User: What surface does this minibinder cover on its target, the stage 0 sporulation protein A homolog from Clostridia?

Target: MENPEQNAPLVLIVEDNPANMRLVCDLLHVHGFRILRAFNALEALKIIRHNPPDLILIDISLKGMDGLSLVKLLKTNPATKNIPIIALTAHAMKQTEEDAYAAGCQGFIVKPINTRSFPSQLREFLSGKHSK

Starting binder: SREELVAEAEEDLETLGWFIGFGPKDILRLIKKGGRKAKRKARDLIRVIRKFSKVAADVLENVANN

In silico complex, binder last:
């Protein structure tokens, strides 16, 4: 008999807005994800060093420069470059999407998230299947 | 306080050093070595550090200027 909690995906959420953090955490927790929370890039780095997640969600729309710098750093480090990183943003500008992929993100999701499809979107990234 | 800022900077530099591949002493050594290449490398590294920690970058720049 498997232990479901040991097999549950571990997702780090990087978001500086507490209300946005709470919404995403609550949604994913209900859908069987284990959650780590970071409210800034430095906090994220401390968490990743000691408890590497299976996937990282980074909200890049707020003051976005710190979010993409975090992506670039993680993607150049051999210990972390293979962790899938999904960008979240309130703004679907083409340049923002291009910047996220150029930094090394595997995915790009525009807020507000679709609560029915968002958990399965993440499971697709975790399995190595994702929409473009 | 100043003591709290220095402690914060040291913690931040330890974390960033792990990911970047430099220890805090390596950064300080570059800053104090002198020469055009060492100074350029130190400035570039401080610029990267500033993206994550203004406190750590400010401390390093203060050392570089003194």
């Amino acid at each position: 008999m498997e232990n479901p909690e040991q097999n549950a995906p571990l997702v780090l959420i990087v978001e500086d807005n507490p209300a946005n953090m709470r919404l995403v955490c609550d949604l994913l927790h209900v859908h069987g994800f284990r959650i780590l929370r970071a409210f800034n890039a430095l906090e994220a780095l401390k968490i990743i060093r000691h408890n590497p997640p299976d996937l990282i969600l980074i909200d890049i729309s707020l003051k976005g420069m710190d979010g993409l710098s975090l992506v670039k750093l993680l993607k150049t480090n051999p210990a972390t470059k293979n962790i899938p990183i999904i960008a979240l943003t309130a703004h679907a500008m083409k340049q923002t999407e291009e910047d996220a992929y150029a930094a090394g993100c595997q995915g790009f999701i525009v807020k507000p998230i679709n609560t029915r499809s968002f958990p399965s979107q993440l499971r697709e990234f975790l399995s190595g299947k994702h929409s473009k | 306080s100043r003591e709290e800022l220095v402690a914060e900077a040291e913690e931040d530099l330890e974390t960033l050093g792990w990911f970047i591949g430099f220890g805090p002493k390596d950064i300080l050594r570059l800053i104090k070595k002198g020469g055009r290449k060492a100074k350029r490398k130190a400035r570039d590294l401080i610029r990267v550090i500033r993206k994550f920690s203004k406190v750590a970058a400010d401390v390093l720049e203060n050392v570089a200027n003194n």

Advisor: It covers two target helices and an adjoining loop. Target Leu42, Leu45, Leu70, Leu73 and Leu74 form a hydrophobic patch, bordered by Lys46, Arg49 and Asn77. The binder meets it with two helices of its own. Each effect described here reflects a model's assessment of the predicted interface, so structures and outcomes are computed, not measured.

User: The first variant combines binder mutations p.Asp12Phe, p.Phe19Leu and p.Phe52Thr. Asp12 touches target Leu42, while both phenylalanines lie against target Leu45 and Leu73. What happens?

Advisor: The combination is computed to be strongly unfavorable, with no reliable pose. Shrinking both aromatic residues may leave the patch poorly covered, though no mutation is isolated.

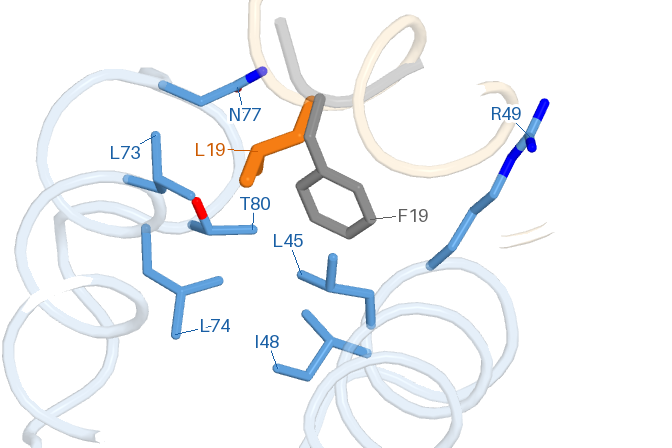
Binder p.Phe19Leu near target Leu45, Leu73 and Leu74, with the old side chain gray, the new one orange and target residues blue. Throughout, dashed lines are the polar contacts of just the one model drawn; the text follows the consensus of the predictions, so the two can differ.

User: What if Phe52 stays, and p.Asp12Phe and p.Phe19Leu come with p.Glu11Trp? Binder Glu11 forms a salt bridge with target Lys46.

Advisor: This is predicted to be very harmful too, and the binder has no dependable placement. Keeping Phe52 is not enough. Losing two acids near target Lys46 could matter alongside losing the ring at 19.

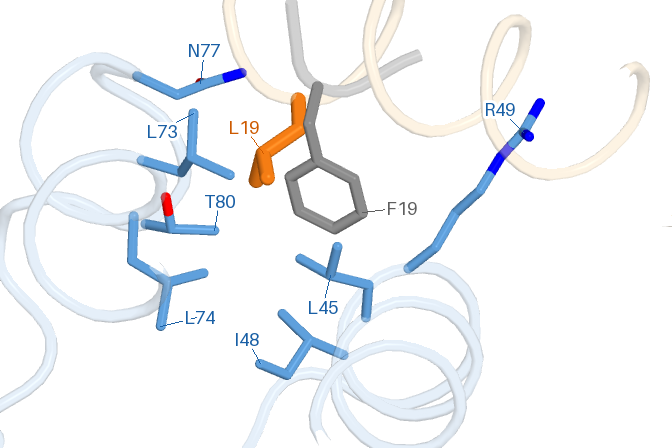
Binder p.Phe19Leu beside target Leu45, Ile48 and Arg49.

User: How about p.Leu16Met with p.Phe19Gln? Binder Leu16 rests on target Leu42, and Phe19 reaches target Ile48 and Arg49 as well as the leucines.

Advisor: The pair is computed to be unfavorable. Gln19 adds hydrogen bonds to target Thr80 and the Leu73 backbone but loses Ile48 and Arg49, while Met16 only grazes the patch. The polar contacts apparently do not repay the lost packing.

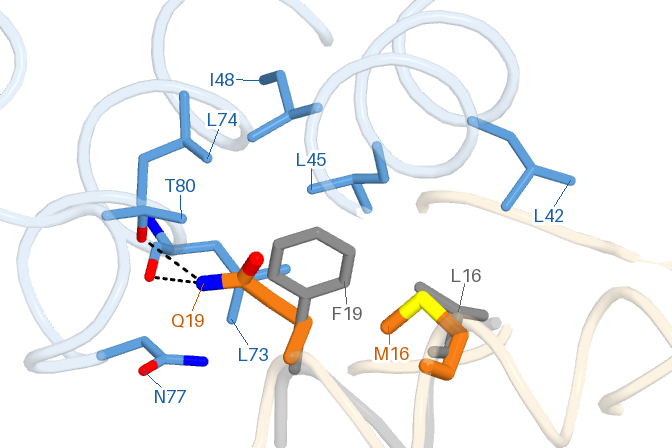
Binder p.Phe19Gln and p.Leu16Met with target Leu42, Leu73 and Thr80.

User: And p.Ile27Val with p.Ser53Asn? Binder Ile27 has no lasting target contact, and Ser53 just brushes target Leu42.

Advisor: They are predicted to be severely harmful, leaving no trustworthy pose. Target contacts do not explain this; the packing between the binder's own helices might be disturbed.

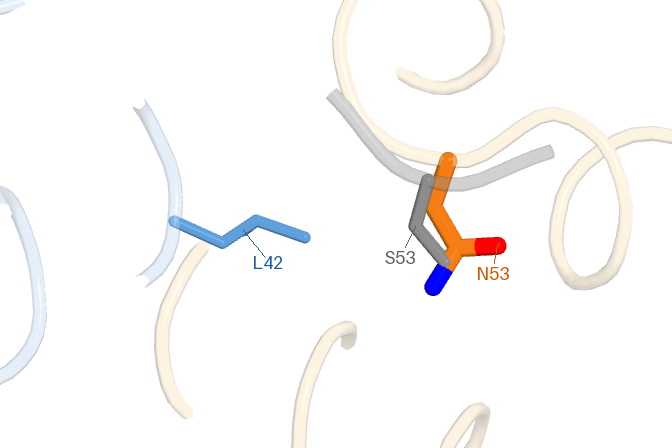
Binder p.Ser53Asn near target Leu42.

User: Next are p.Glu14Val, p.Phe19Ile and p.Phe52Val. Binder Glu14 skims target Arg49, and the two rings share the leucine patch.

Advisor: The computed effect is highly unfavorable. Val14 still skims Arg49, Ile19 loses target Ile48 and Arg49, and Val52 keeps only target Ala41. Hydrophobic character alone seems insufficient without the reach of the rings.

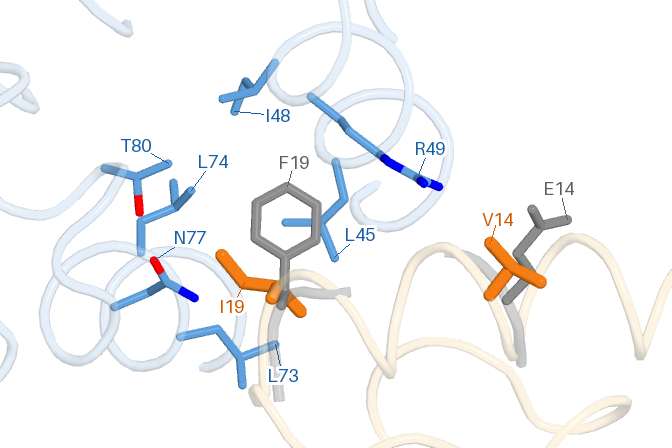
Binder p.Phe19Ile and p.Glu14Val with target Leu45, Ile48 and Arg49.

User: What of p.Trp18Asp, p.Asp26Glu and p.Lys37Glu? Of these binder residues, only Trp18 steadily touches the target, at Arg49.

Advisor: They are predicted to be harmless, with no real gain, so the start remains the running best. Asp18 forms a salt bridge with target Arg49 and a backbone hydrogen bond with Asn77, perhaps compensating for the missing ring. The other two stay out of contact.

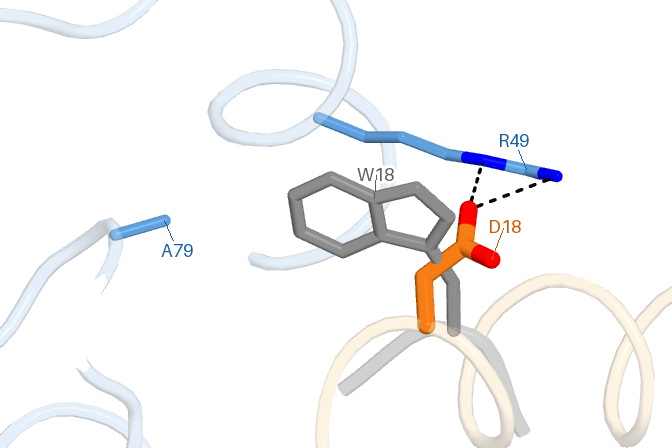
Binder p.Trp18Asp with target Arg49 and Ala79.

User: Consider p.Thr15Ser, p.Trp18Leu and p.Phe52Trp. Binder Thr15 touches target Leu42, Leu45 and Lys46, Trp18 meets Arg49, and Phe52 sits among Ala41, Leu45, Ser69, Leu70 and Leu73.

Advisor: This variant is computed to be very unfavorable and has no convincing pose. Tryptophan may be too bulky at 52, but the trimming at 15 and 18 could also be responsible.

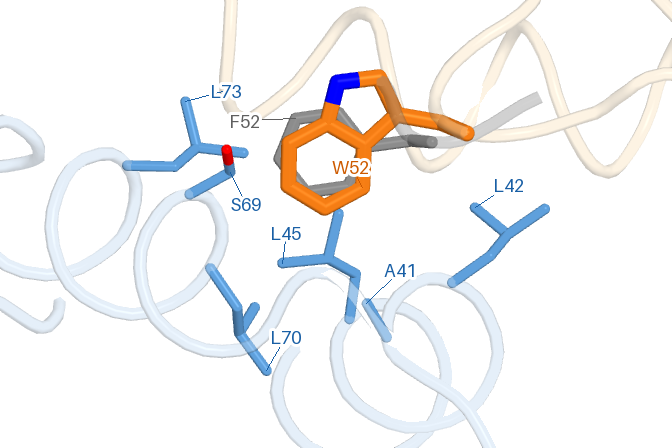
Binder p.Phe52Trp near target Ala41, Leu70 and Leu73.

User: What about p.Leu16Ala and p.Lys51Ala? Binder Leu16 contacts target Leu42, and Lys51 lightly touches target Asp66 and Ser69.

Advisor: The prediction is that they are very harmful, with the placement left uncertain. Although alanine suits helices, it probably supplies neither leucine's packing nor lysine's attraction to Asp66.

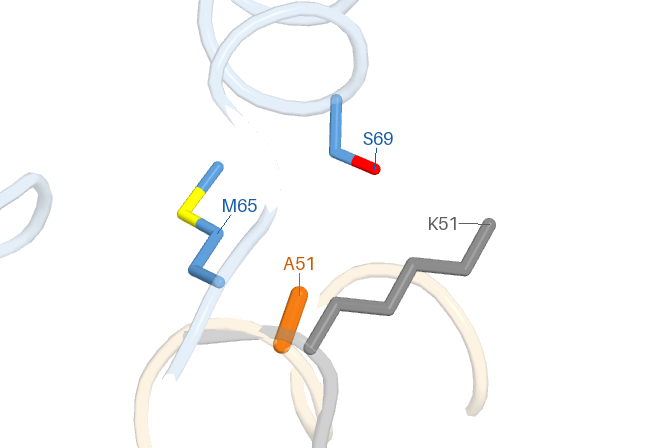
Binder p.Lys51Ala near target Met65 and Ser69.

User: And p.Glu14Asp with p.Phe22His? Binder Glu14 skims target Arg49, while Phe22 has no steady partner.

Advisor: The pair is computed to be favorable and becomes the running best. Asp14 makes a salt bridge and a backbone hydrogen bond with target Arg49, although binder Thr15 loses target Leu42. His22 makes no steady contact, so a better-placed acid is the likelier explanation.

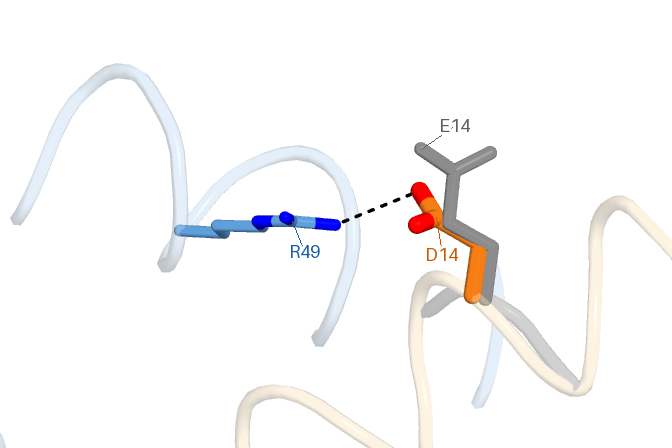
Binder p.Glu14Asp with target Arg49.

User: On that design, what do p.Phe19Asp and p.Lys51Arg do? Binder Phe19 covers the leucines, and Lys51 grazes target Asp66 and Ser69.

Advisor: They are predicted to be strongly harmful, and no reliable pose emerges. Arginine preserves the charge at 51, so suspicion falls on burying an acid against the target's leucines.

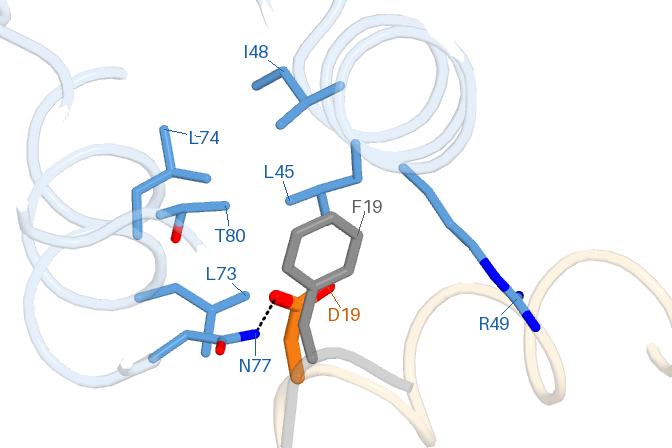
Binder p.Phe19Asp near target Leu45, Leu73 and Leu74.

User: Now take p.Gly23Ala, p.Lys41Arg and p.Val55Met. None of these binder residues steadily contacts the target.

Advisor: Together they are computed to be favorable, and all three join the running best. Ala23 meets target Thr76, Met55 reaches Leu42, and Arg41 brushes Ala102. Binder Trp18 and His22 now engage target Asn77, while Glu11 loses its salt bridge and Phe19 its backbone hydrogen bond. The wider footprint plausibly outweighs those losses, and alanine may steady the helix.

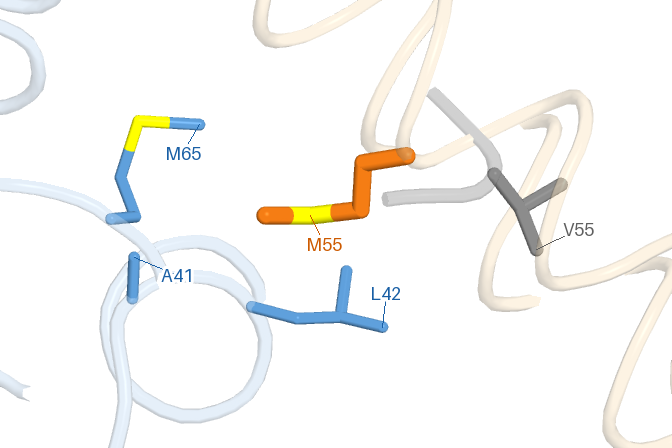
Binder p.Val55Met with target Ala41, Leu42 and Met65, the old binder laid onto the new pose.

User: What about p.Trp18Glu, p.His22Ala and p.Leu45Thr? Binder Trp18 touches target Arg49, Asn77 and Ala79, His22 touches Asn77 and Pro78, and the binder's own Leu45 touches Thr76.

Advisor: The set is predicted to be harmful. Glu18 pairs with target Arg49, but binder Asp14 loses that partner. Ala22, Thr45 and the unchanged Ala23 all let go of the target. Reduced coverage from Thr76 through the loop is a likely cost.

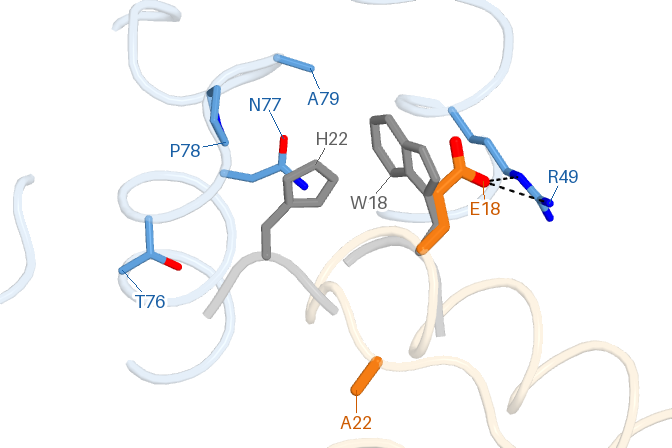
Binder p.Trp18Glu and p.His22Ala with target Arg49, Asn77, Pro78 and Ala79.

User: And p.Pro24Lys, p.Asp26Glu and p.Lys39Arg? Among these binder residues, only Asp26 has a steady contact, with target Thr76.

Advisor: These are computed to be favorable and are carried into the running best. Glu26 keeps Thr76, and the other two stay out of contact. Binder Phe19 even loses target Ile48, and His22 its hydrogen bond to Asn77, so contacts do not explain the gain. Removing a helical proline might help.

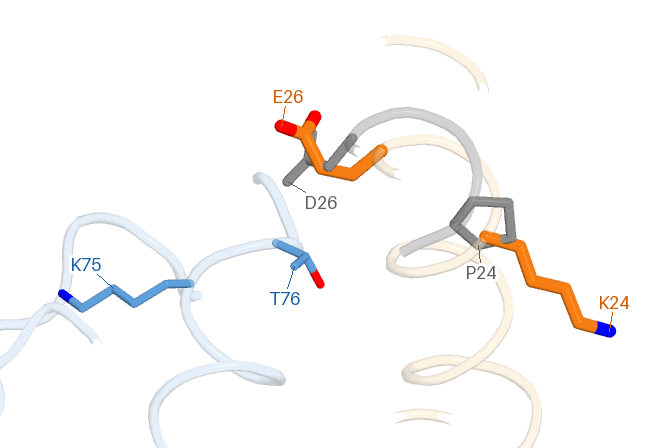
Binder p.Asp26Glu and p.Pro24Lys with target Lys75 and Thr76.

User: How do p.Asp14Glu, p.Phe19Leu and p.Leu45Tyr fare? Binder Asp14 pairs with target Arg49, Phe19 spans the leucines, Arg49, Asn77 and Thr80, and binder Leu45 meets Thr76.

Advisor: They are predicted to be very harmful. Glu14 keeps the salt bridge and Tyr45 adds target Lys72, but Leu19 holds only target Leu45 and Leu73. That shrunken contact is the most plausible cause.

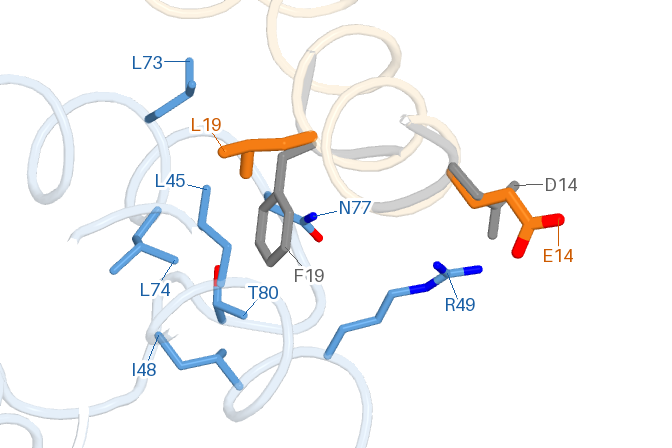
Binder p.Phe19Leu and p.Asp14Glu with target Leu45, Arg49 and Leu73.

User: What about p.Glu11Gln, p.Asp14Gln and p.Glu26Lys? These binder acids touch target Lys46, Arg49 and Thr76, respectively.

Advisor: The computed effect is neutral, and the running best stands. Gln11 loses its contact, Gln14 has a backbone hydrogen bond with target Arg49 instead of the salt bridge, and Lys26 still meets Thr76. These charges appear dispensable here, which cautions against crediting the earlier gain to a salt bridge alone.

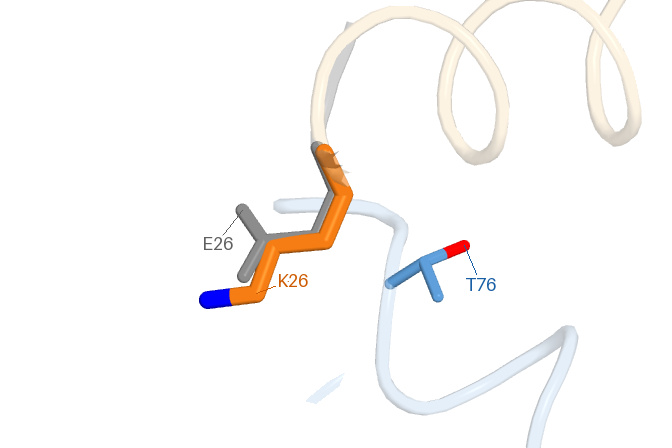
Binder p.Glu26Lys with target Thr76.

User: And p.Glu11Asp with p.Phe19Pro? Binder Glu11 lies against target Lys46, and Phe19 bridges the patch and the loop.

Advisor: A strongly unfavorable result is computed. Asp11 gains a salt bridge to Lys46, but Pro19 retains only target Leu45 and Leu73, and binder Phe52 loses target Leu70. Proline probably both underfills the site and distorts the helix.

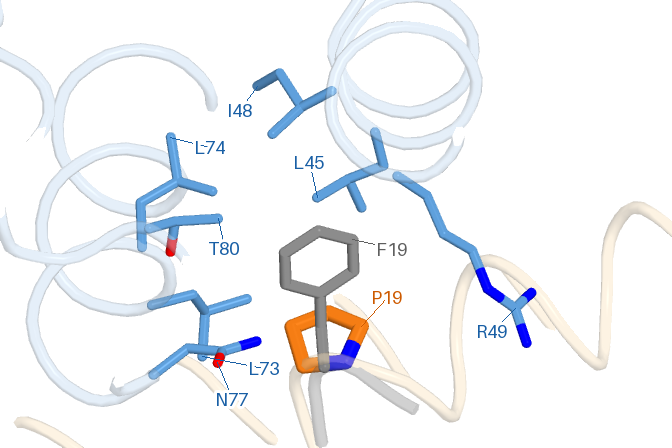
Binder p.Phe19Pro among target Leu45, Leu73 and Leu74.

User: What do p.Asp12Glu and p.Lys51Pro do? Binder Asp12 now touches target Leu42 and pairs with Lys46, while Lys51 forms a salt bridge with Asp66 and a hydrogen bond with Ser69.

Advisor: They are predicted to be severely harmful. Glu12 preserves its contacts, whereas Pro51 loses both partners. Binder Ala23 and Glu26 also leave target Thr76, and binder Asp44 stops packing against Lys72. The spread of losses suggests that proline disrupts the second helix.

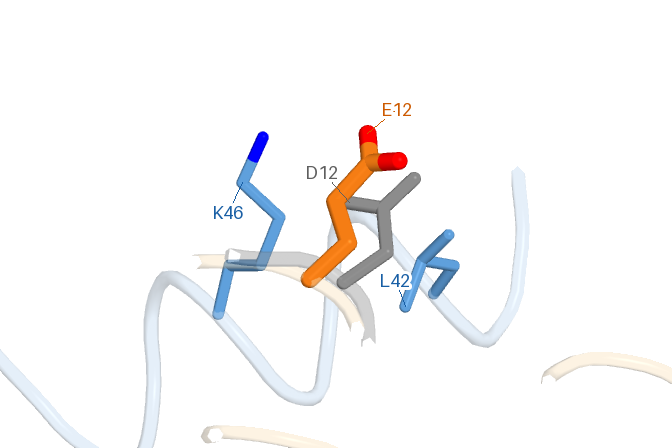
Binder p.Asp12Glu with target Leu42 and Lys46.

User: How about p.Glu11His, p.Phe19Lys and p.Phe52Glu? Binder Glu11 touches target Lys46, and both rings rest on target Leu45 and Leu73.

Advisor: This is computed to be highly unfavorable, with no credible pose. Two charged side chains would face a hydrophobic patch, where shedding their water is probably too costly.

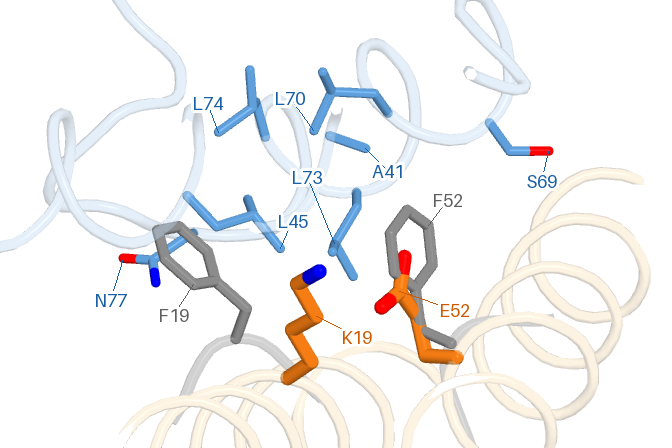
Binder p.Phe19Lys and p.Phe52Glu with target Leu45, Leu70 and Leu73, the variant laid onto the earlier design's pose.

User: Which design is best overall?

Advisor: The one carrying p.Glu14Asp, p.Phe22His, p.Gly23Ala, p.Pro24Lys, p.Asp26Glu, p.Lys39Arg, p.Lys41Arg and p.Val55Met. It is predicted to be far better than the start, with a confidently modelled interface.

Final binder: SREELVAEAEEDLDTLGWFIGHAKKEILRLIKKGGRKARRRARDLIRVIRKFSKMAADVLENVANN

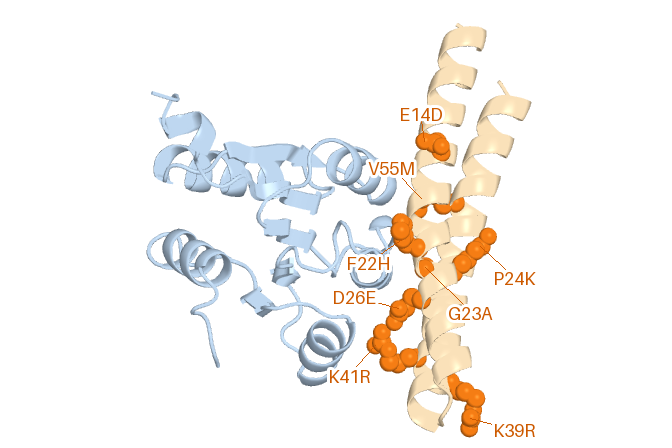
The final complex, with the target pale blue, the binder pale orange and side chains differing from the start as orange spheres.

User: So what does this target want from a binder?

Advisor: The predictions favor phenylalanines at binder positions 19 and 52, covering target Leu45, Leu70, Leu73 and Leu74. Every variant replacing either fares worse, though always with other mutations present. Binder Thr15, Leu16, Val48 and Met55 extend that packing, while Trp18, His22, Ala23 and Leu45 cover target Thr76 and the following loop.

At the rim, the favored design sets binder Asp12, Asp14, Asp44 and Lys51 against target Lys46, Arg49, Lys72 and Asp66, respectively. Charge seems negotiable at binder positions 11, 14 and 26. The predictions argue against small or charged side chains on the leucine patch, proline within the contacting stretches of helix, and trading broad packing for an extra polar bond.